# Shaping a nanobody against an acyl carrier protein

The starting design is a nanobody that lays its CDR2 and CDR3 loops against an acyl carrier protein from an unclassified Candidatus Accumulibacter. Every structure and outcome here is a computed prediction of the interface, and none comes from the bench.

Target sequence: MNELFALIAAALKLPPSAIEPGTSMKNTPAWDSLAHMELIIGIEDRYQVILDADEIADMSSVASIITQLAKRGLVDDAA

Starting nanobody: QVQLVESGGGPVEAGGSLRLSCAASGRTFSTEVIAWFRQAPGKEREFLSVLLWVLDKPSIADSVKGRFTMSRDPAKITVYLQMNGLKPEDTAVYYCAAARFSREVLRNWNSSLGDWGQGTQVTVSS

Predicted complex (target, then binder):
């Protein structure tokens, strides 16, 4: 989980302390198309997956990223 | 595989506004990225903005942030570049370009976009 937050922070070029479950495109100006593409590529590399268009679009917040990865069994819900 | 046609260029007075269009034909987009560039005579091509199609939250280059905005119309498979506060240094040929999203596009974006329009001339008089 901390590894995912660090990945997200790096893609957004923000300090890890700025990343919380409520962090989203709506409240984060740095989270634009370029940042999102960096984030998606980072997720695909970290978890060895290829995300589809719906998943890429639905990953618009930290919470939704966790939900999408959990649906694929890539993160631990209990953590 | 995709044709891109820019339009909306022309002469404009300094301080004025223009909206450029880039119409795509051939197919519906999903994971494409679409970007705007410009090139003035004797200068290198300059990146202006990019949009991941499914996201609709564009990135704008710092040099034009606050003056230029990008948007899309998914029904027409068209992107727009709204240019406000135009200056003589904005004089250039403006291009749109597209590719499917990939690591290569992200790393080498100025050189990795595969489909380019022919360009539309913008001339800003002082």
């Amino acid at each position: 989980m901390n590894e995912l937050f660090a990945l997200i922070a790096a893609a957004l070029k923000l300090p890890p302390s700025a990343i919380e479950p409520g962090t989203s495109m709506k409240n984060t100006p740095a989270w634009d198309s370029l940042a999102h593409m960096e984030l998606i590529i980072g997720i695909e590399d970290r978890y060895q997956v290829i995300l589809d268009a719906d998943e890429i679009a639905d990953m618009s917040s930290v919470a939704s990223i966790i939900t999408q990865l959990a649906k694929r069994g890539l993160v631990d819900d209990a953590a | 595989q995709v044709q891109l046609v820019e339009s909306g260029g022309g002469p404009v007075e300094a301080g004025g506004s223009l909206r450029l269009s880039c119409a795509a034909s051939g197919r519906t987009f999903s994971t494409e990225v679409i970007a705007w560039f410009r090139q003035a005579p004797g200068k290198e091509r300059e990146f202006l903005s990019v949009l991941l199609w499914v996201l609709d939250k564009p990135s704008i280059a710092d040099s034009v942030k606050g003056r230029f905005t990008m948007s899309r119309d998914p029904a027409k498979i068209t992107v727009y570049l709204q240019m406000n506060g135009l200056k003589p240094e904005d004089t250039a040929v403006y291009y749109c370009a597209a590719a499917r999203f990939s690591r290569e596009v992200l790393r080498n974006w100025n050189s990795s976009l595969g489909d380019w329009g022919q360009g539309t001339q913008v001339t800003v008089s002082s």

Residues are numbered sequentially along each chain, not by an antibody scheme. CDR2 hydrogen-bonds to the target's loop from M25 to D32 and to S33, where a helix begins. CDR3 covers that helix's greasy M37, I40 and I41, and the binder's R103 forms a salt bridge with the target's D45. CDR1 rests against the target's A53. Each round edits the running best, initially this design.

## CDR2 and the helix beside it

What does K57L do? The binder's K57 hydrogen-bonds to the backbone of the target's M25, T28 and W31 and lies along W31 and D32. Predicted binding is about unchanged, and the edit is dropped. Leucine loses those bonds but rests against the target's M25 and D32 and keeps the main-chain bonds to S33. Nonpolar contact may make up for the lost polar ones.

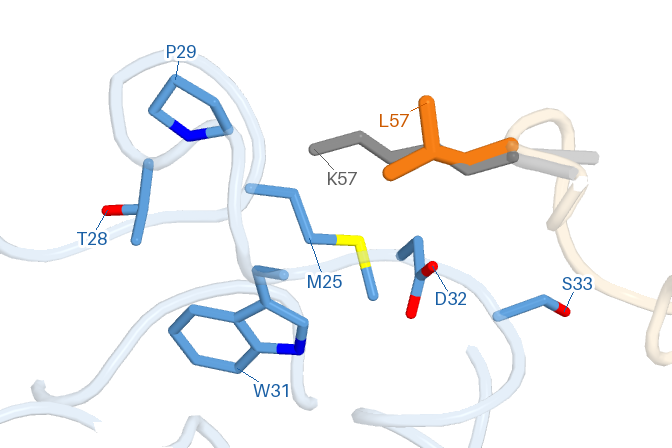
K57L beside the target's M25, T28, W31, D32 and S33, with the old side chain gray, the new one orange and target residues blue. These views use one predicted model apiece and draw its polar contacts as dashes; the description keeps to bonds found in a majority of the models.

How about S30G + P58R + F101I? The binder's S30 grazes the target's A53, P58 brushes D32 and S33, and F101 covers M37, I40 and I41. The trio is predicted to diminish binding sharply and is discarded. No reliable pose emerges, so there are no new contacts to read and no way to single out one edit.

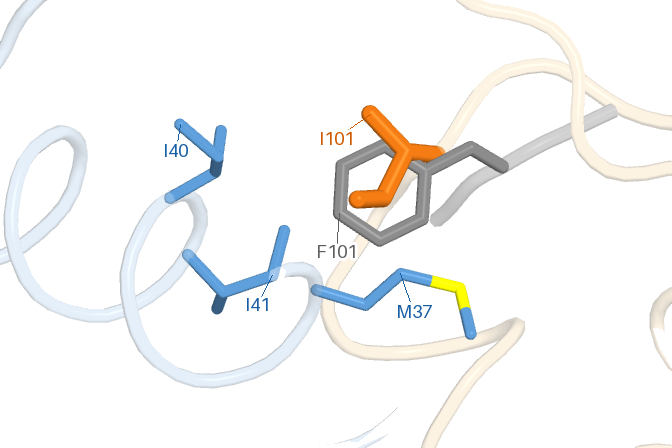
F101I with the target's M37, I40 and I41.

What comes of V33I + V54S + G114F? The binder's V33 just reaches the target's M37, V54 sits against A57, and G114 makes no lasting contact. Predicted binding holds about level, so the starting design stays. Isoleucine meets the target's M37 more fully, serine only skims A53, I56 and A57, and the new phenylalanine finds no partner. The binder's F101 also reaches the target's I56. Small gains and losses may cancel.

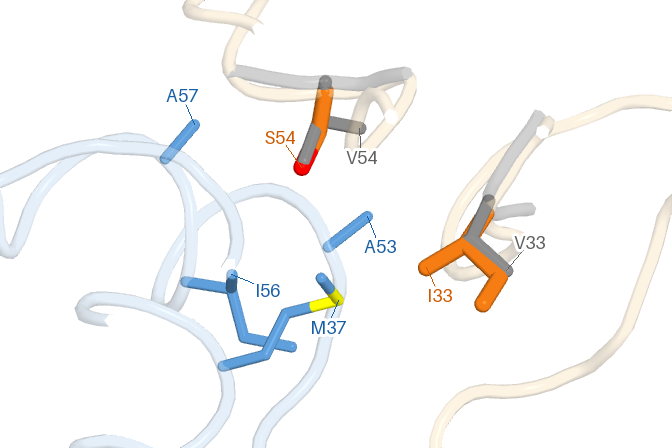
V54S and V33I near the target's M37, A53, I56 and A57.

And V50Y + L51S + P58A + R103K? The binder's V50 leans on the target's L34, L51 and P58 lightly touch the region around S33, and R103 lies over I41 while pairing with D45. This set is predicted to diminish binding severely and is set aside. Again the nanobody has no trustworthy placement. Like the earlier round that lost its pose, this one replaces P58.

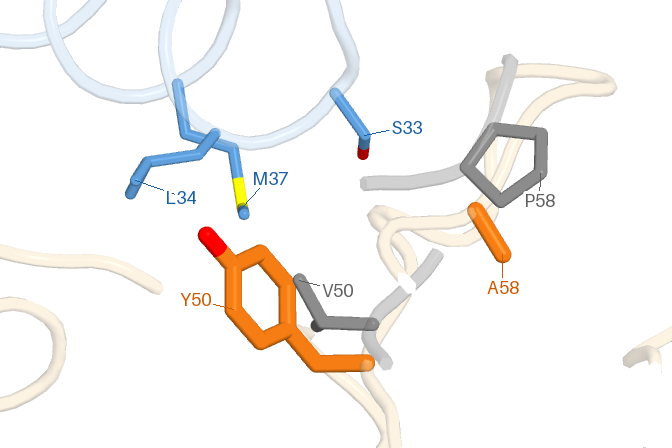
V50Y and P58A by the target's S33, L34 and M37.

What does P58K do alone? The binder's proline only brushes the target's D32 and S33. Yet this single edit is predicted to diminish binding greatly, leaving no dependable pose, and the proline stays. Its value probably lies in geometry. Proline's ring restricts the backbone, which may hold its neighbors K57 and S59 in place for hydrogen bonding. A residue can matter while touching very little.

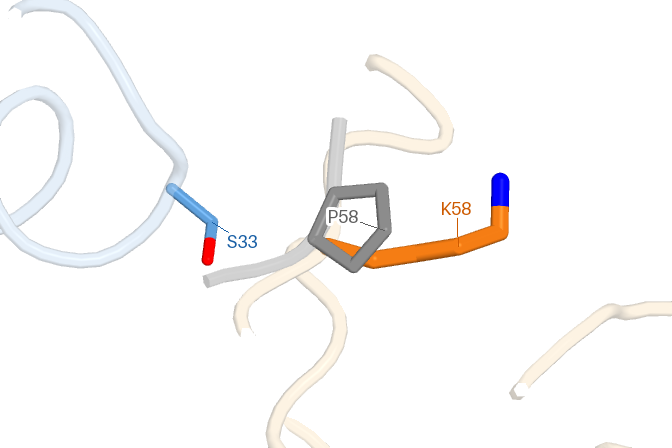
P58K next to the target's S33.

Where does S30E + L52Y + K57Y + S59L lead? The binder's S30 skims the target's A53, L52 meets S33 and M37, K57 bonds to the loop, and S59 bonds to D32 and the backbone of S33 and L34. The combination is predicted to diminish binding and is not kept. Glutamate still skims A53, and tyrosine 52 gains a hydrogen bond to the target's H36. But tyrosine 57 lacks lysine's bonds to the loop, leucine 59 loses steady contact, and the binder's V50 leaves L34. Stripping so many polar links together is a plausible cost.

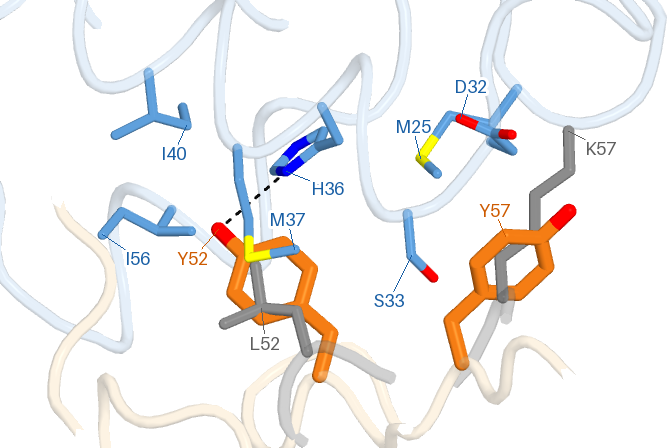
K57Y and L52Y among the target's M25, D32, S33, H36, M37, I40 and I56.

What about L52R by itself? The binder's L52 rests on the target's M37 and bonds to S33 through its backbone. Binding is predicted to stay much the same, and leucine remains. Arginine keeps the bond, which needs no particular side chain, but gives up M37. Elsewhere, the binder's R103 gains a salt bridge to the target's E44 while T31 and V54 slip off A53 and A57. These and other shifts seem to balance.

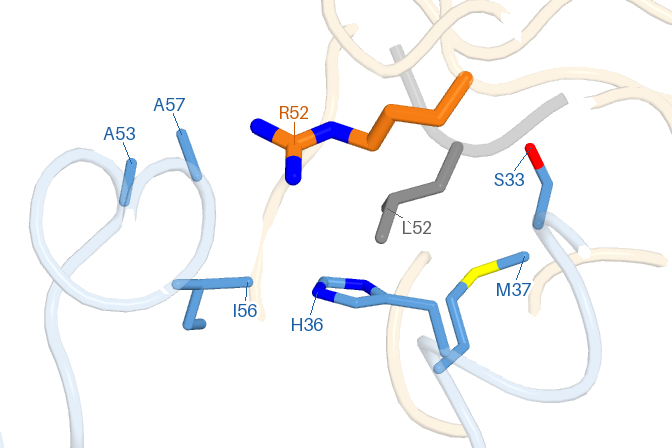
L52R with the target's S33, H36, M37, A53, I56 and A57.

What follows from L55F? The binder's L55 lies against the target's M25 and H36. The edit is predicted to boost binding greatly, and this design becomes the running best. Phenylalanine keeps both partners and adds the target's W31, D32 and S33, while the binder's K57 now also presses against M25. The broad, flat ring probably fills the space between loop and helix more completely than leucine. With only one edit made, the credit is clear.

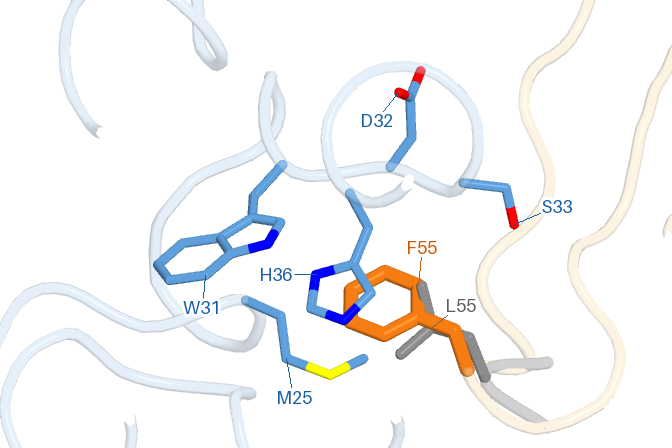
L55F amid the target's M25, W31, D32, S33 and H36.

## CDR3 and CDR2 along the helix face

What happens with S30G + S59H + F101L? The binder's S30 grazes the target's A53, S59 bonds around D32, S33 and L34, and F101 spans M37, I40 and I41. Together the edits are predicted to boost binding, and all are carried forward. Glycine still grazes A53. Histidine keeps the bond to D32 and the contact with L34, though not serine's bonds to the target backbone, and leucine covers the same patch as phenylalanine. The binder's V50 moves from the target's L34 to M37, and L52 gains H36. The fit may be snugger, but no single edit can claim it.

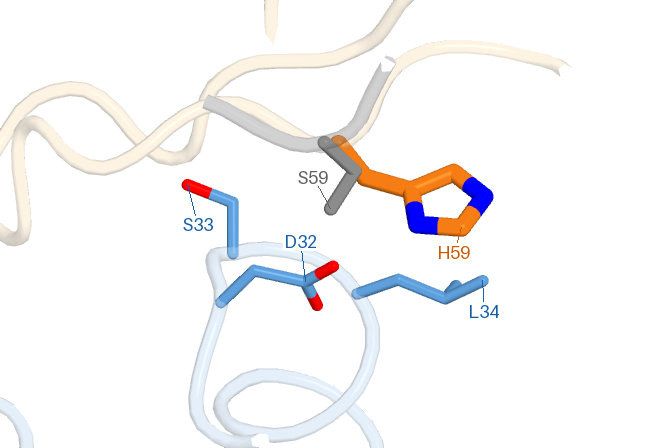
S59H beside the target's D32, S33 and L34.

How does G30P + P58F + L101M + L106I fare? The binder's G30 and P58 make only glancing contacts, L101 covers the target's M37, I40 and I41, and L106 lies on M37, E38 and I41. These edits are predicted to diminish binding and are dropped. Proline 30 loses contact, and phenylalanine 58 adds none. Methionine moves over to the target's A53 and I56, isoleucine loses E38, and the binder's F55 trades W31 and D32 for A57 and S60. Thinner coverage of the helix and the removal of P58 could both contribute.

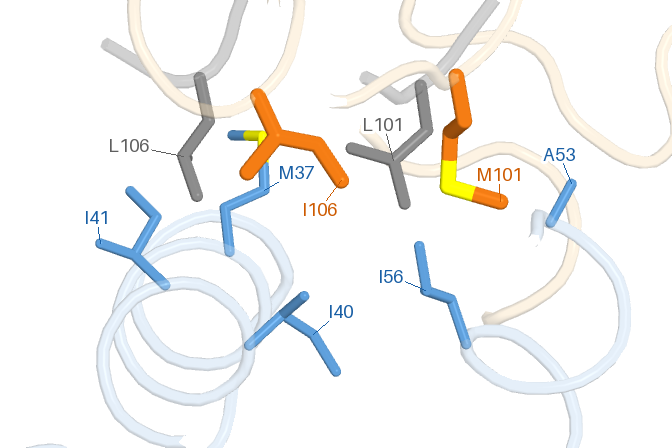
L106I and L101M near the target's M37, I40, I41, A53 and I56, with the old binder laid onto the new pose.

What of V50I + L52Y + F55L? The binder's V50 touches the target's M37, L52 touches H36 and M37, and F55 sits between loop and helix. The set is predicted to diminish binding steeply, so the running best stands. Isoleucine keeps M37 and tyrosine extends to the target's I40 and I56, but leucine 55 gives up W31 and D32. Since L55F alone brought a large predicted gain, reversing it is the likeliest cause.

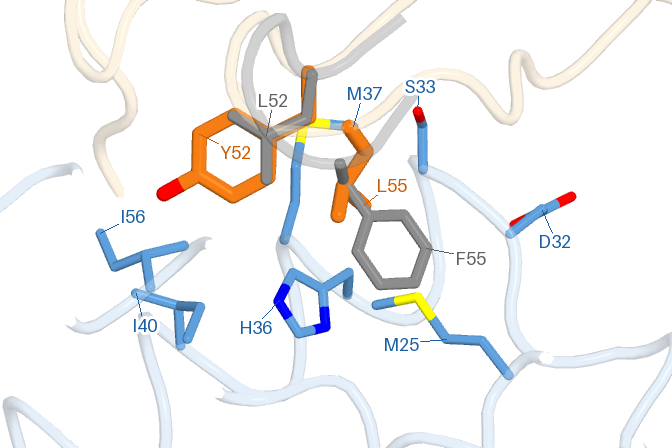
L52Y and F55L with the target's M25, D32, S33, H36, M37, I40 and I56.

What does S102W bring? The binder's S102 only just meets the target's I41. Tryptophan is predicted to diminish binding, and serine is retained. The big ring does cover the target's M37, I40 and I41, but the binder's L101 loses M37 and I40, and L52 loses H36. It appears to displace a neighbor that already served this patch, and a new salt bridge from the binder's R103 to E44 does not compensate.

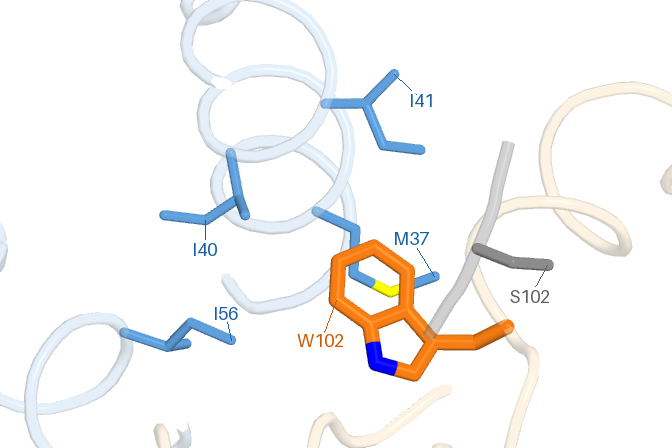
S102W by the target's M37, I40, I41 and I56.

## The rim and the core of the interface

What is the effect of F29L? The binder's F29, in CDR1, has no stable contact with the target. Predicted binding is essentially unmoved, and the edit is not adopted. Leucine makes no stable contact either, so the target probably sees little difference.

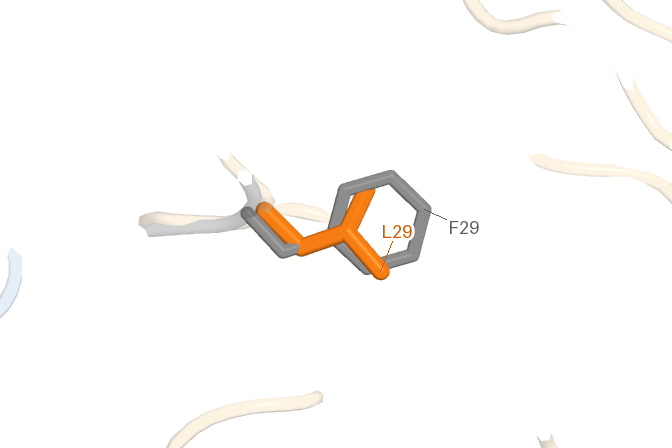
F29L, with no target residue close enough to be drawn.

How does V50Y + L52T + F55Y + L106P play out? The binder's V50, L52 and L106 all touch the target's M37, while F55 reaches from M25 and W31 to H36. A large loss results: the edits are predicted to diminish binding heavily and are discarded. The pose shifts. Tyrosine 50 spreads over the target's S33, L34 and M37, threonine loses H36, tyrosine 55 touches only M25 and K26, and proline touches only L34. The binder's W53 picks up A53 and I56. Crowding at position 50 or the added hydroxyl at 55 might drive the shift, but neither is tested alone.

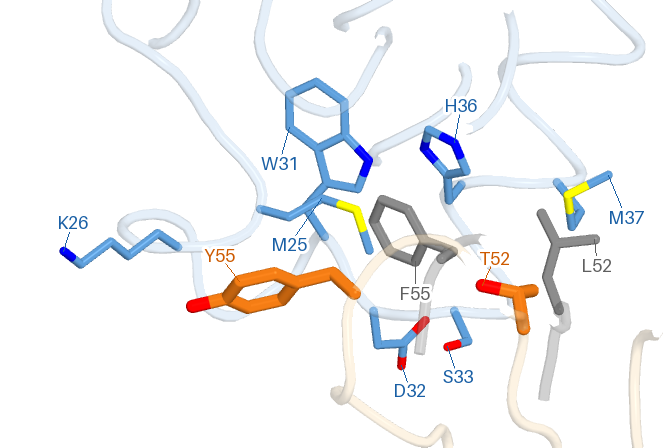
F55Y and L52T with the target's M25, K26, W31, D32, S33, H36 and M37.

What do we get from F29L + E32Y + W109L + L113M? Of these binder residues, only W109 steadily touches the target, at L34 and M37. The group is predicted to boost binding and becomes the running best. Leucine 109 merely skims those residues, the other three remain out of contact, and the binder's V50 loses M37. The contacts do not explain the gain. F29L alone changed little, so the other edits or their combination probably matter.

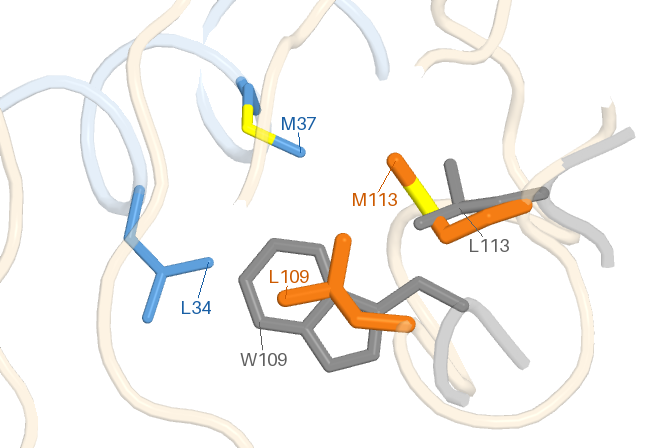
W109L and L113M, with the target's L34 and M37.

And V54F + P58L + L101P? The binder's V54 rests on the target's I56 and A57, P58 brushes D32 and S33, and L101 covers M37, I40 and I41. The trio is predicted to diminish binding drastically and is left behind. Phenylalanine keeps only A57, leucine 58 still brushes the same neighbors, and proline 101 abandons its patch, just grazing the target's I56. Uncovering that greasy surface while freeing the backbone at 58 would plausibly be costly.

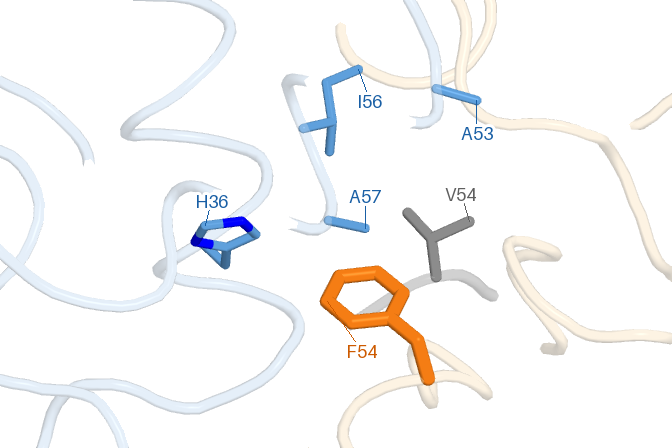
V54F near the target's H36, A53, I56 and A57.

## What the target asks of a binder

The best design overall carries F29L + S30G + E32Y + L55F + S59H + F101L + W109L + L113M. Its modelled interface is confident, and it is predicted to bind far better than the start.

Final nanobody: QVQLVESGGGPVEAGGSLRLSCAASGRTLGTYVIAWFRQAPGKEREFLSVLLWVFDKPHIADSVKGRFTMSRDPAKITVYLQMNGLKPEDTAVYYCAAARLSREVLRNLNSSMGDWGQGTQVTVSS

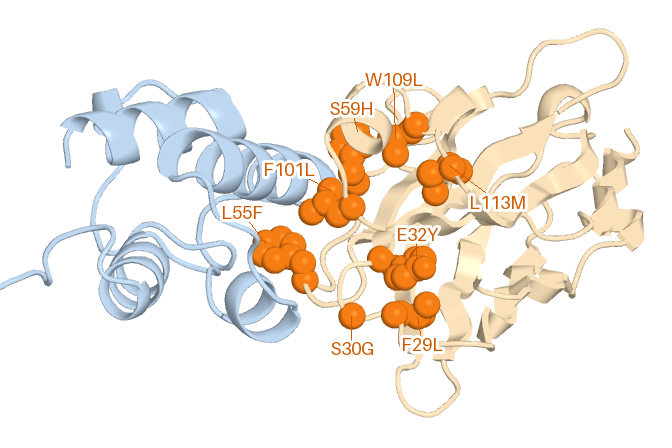
The whole final complex, with the target pale blue, the binder pale orange and side chains that differ from the start as orange spheres.

The predictions favor phenylalanine at binder position 55, between the target's M25, W31 and H36, and proline at 58, apparently to shape CDR2. Around them, the backbones of binder residues 52 and 57 bond to the target's S33. Lysine at 57 bonds to the target's loop, though leucine does about as well, and a hydrogen-bonding histidine or serine at 59 suits the target's D32.

Along the helix, the predictions favor leucines at binder positions 101 and 106 over the target's greasy M37, I40 and I41, with R103 reaching the acidic D45. They argue against replacing the binder's P58, giving up F55, or crowding L101 with tryptophan at 102. Tyrosine at binder position 50 or 52 and proline at 101 or 106 also look unpromising, though each appears only alongside other edits.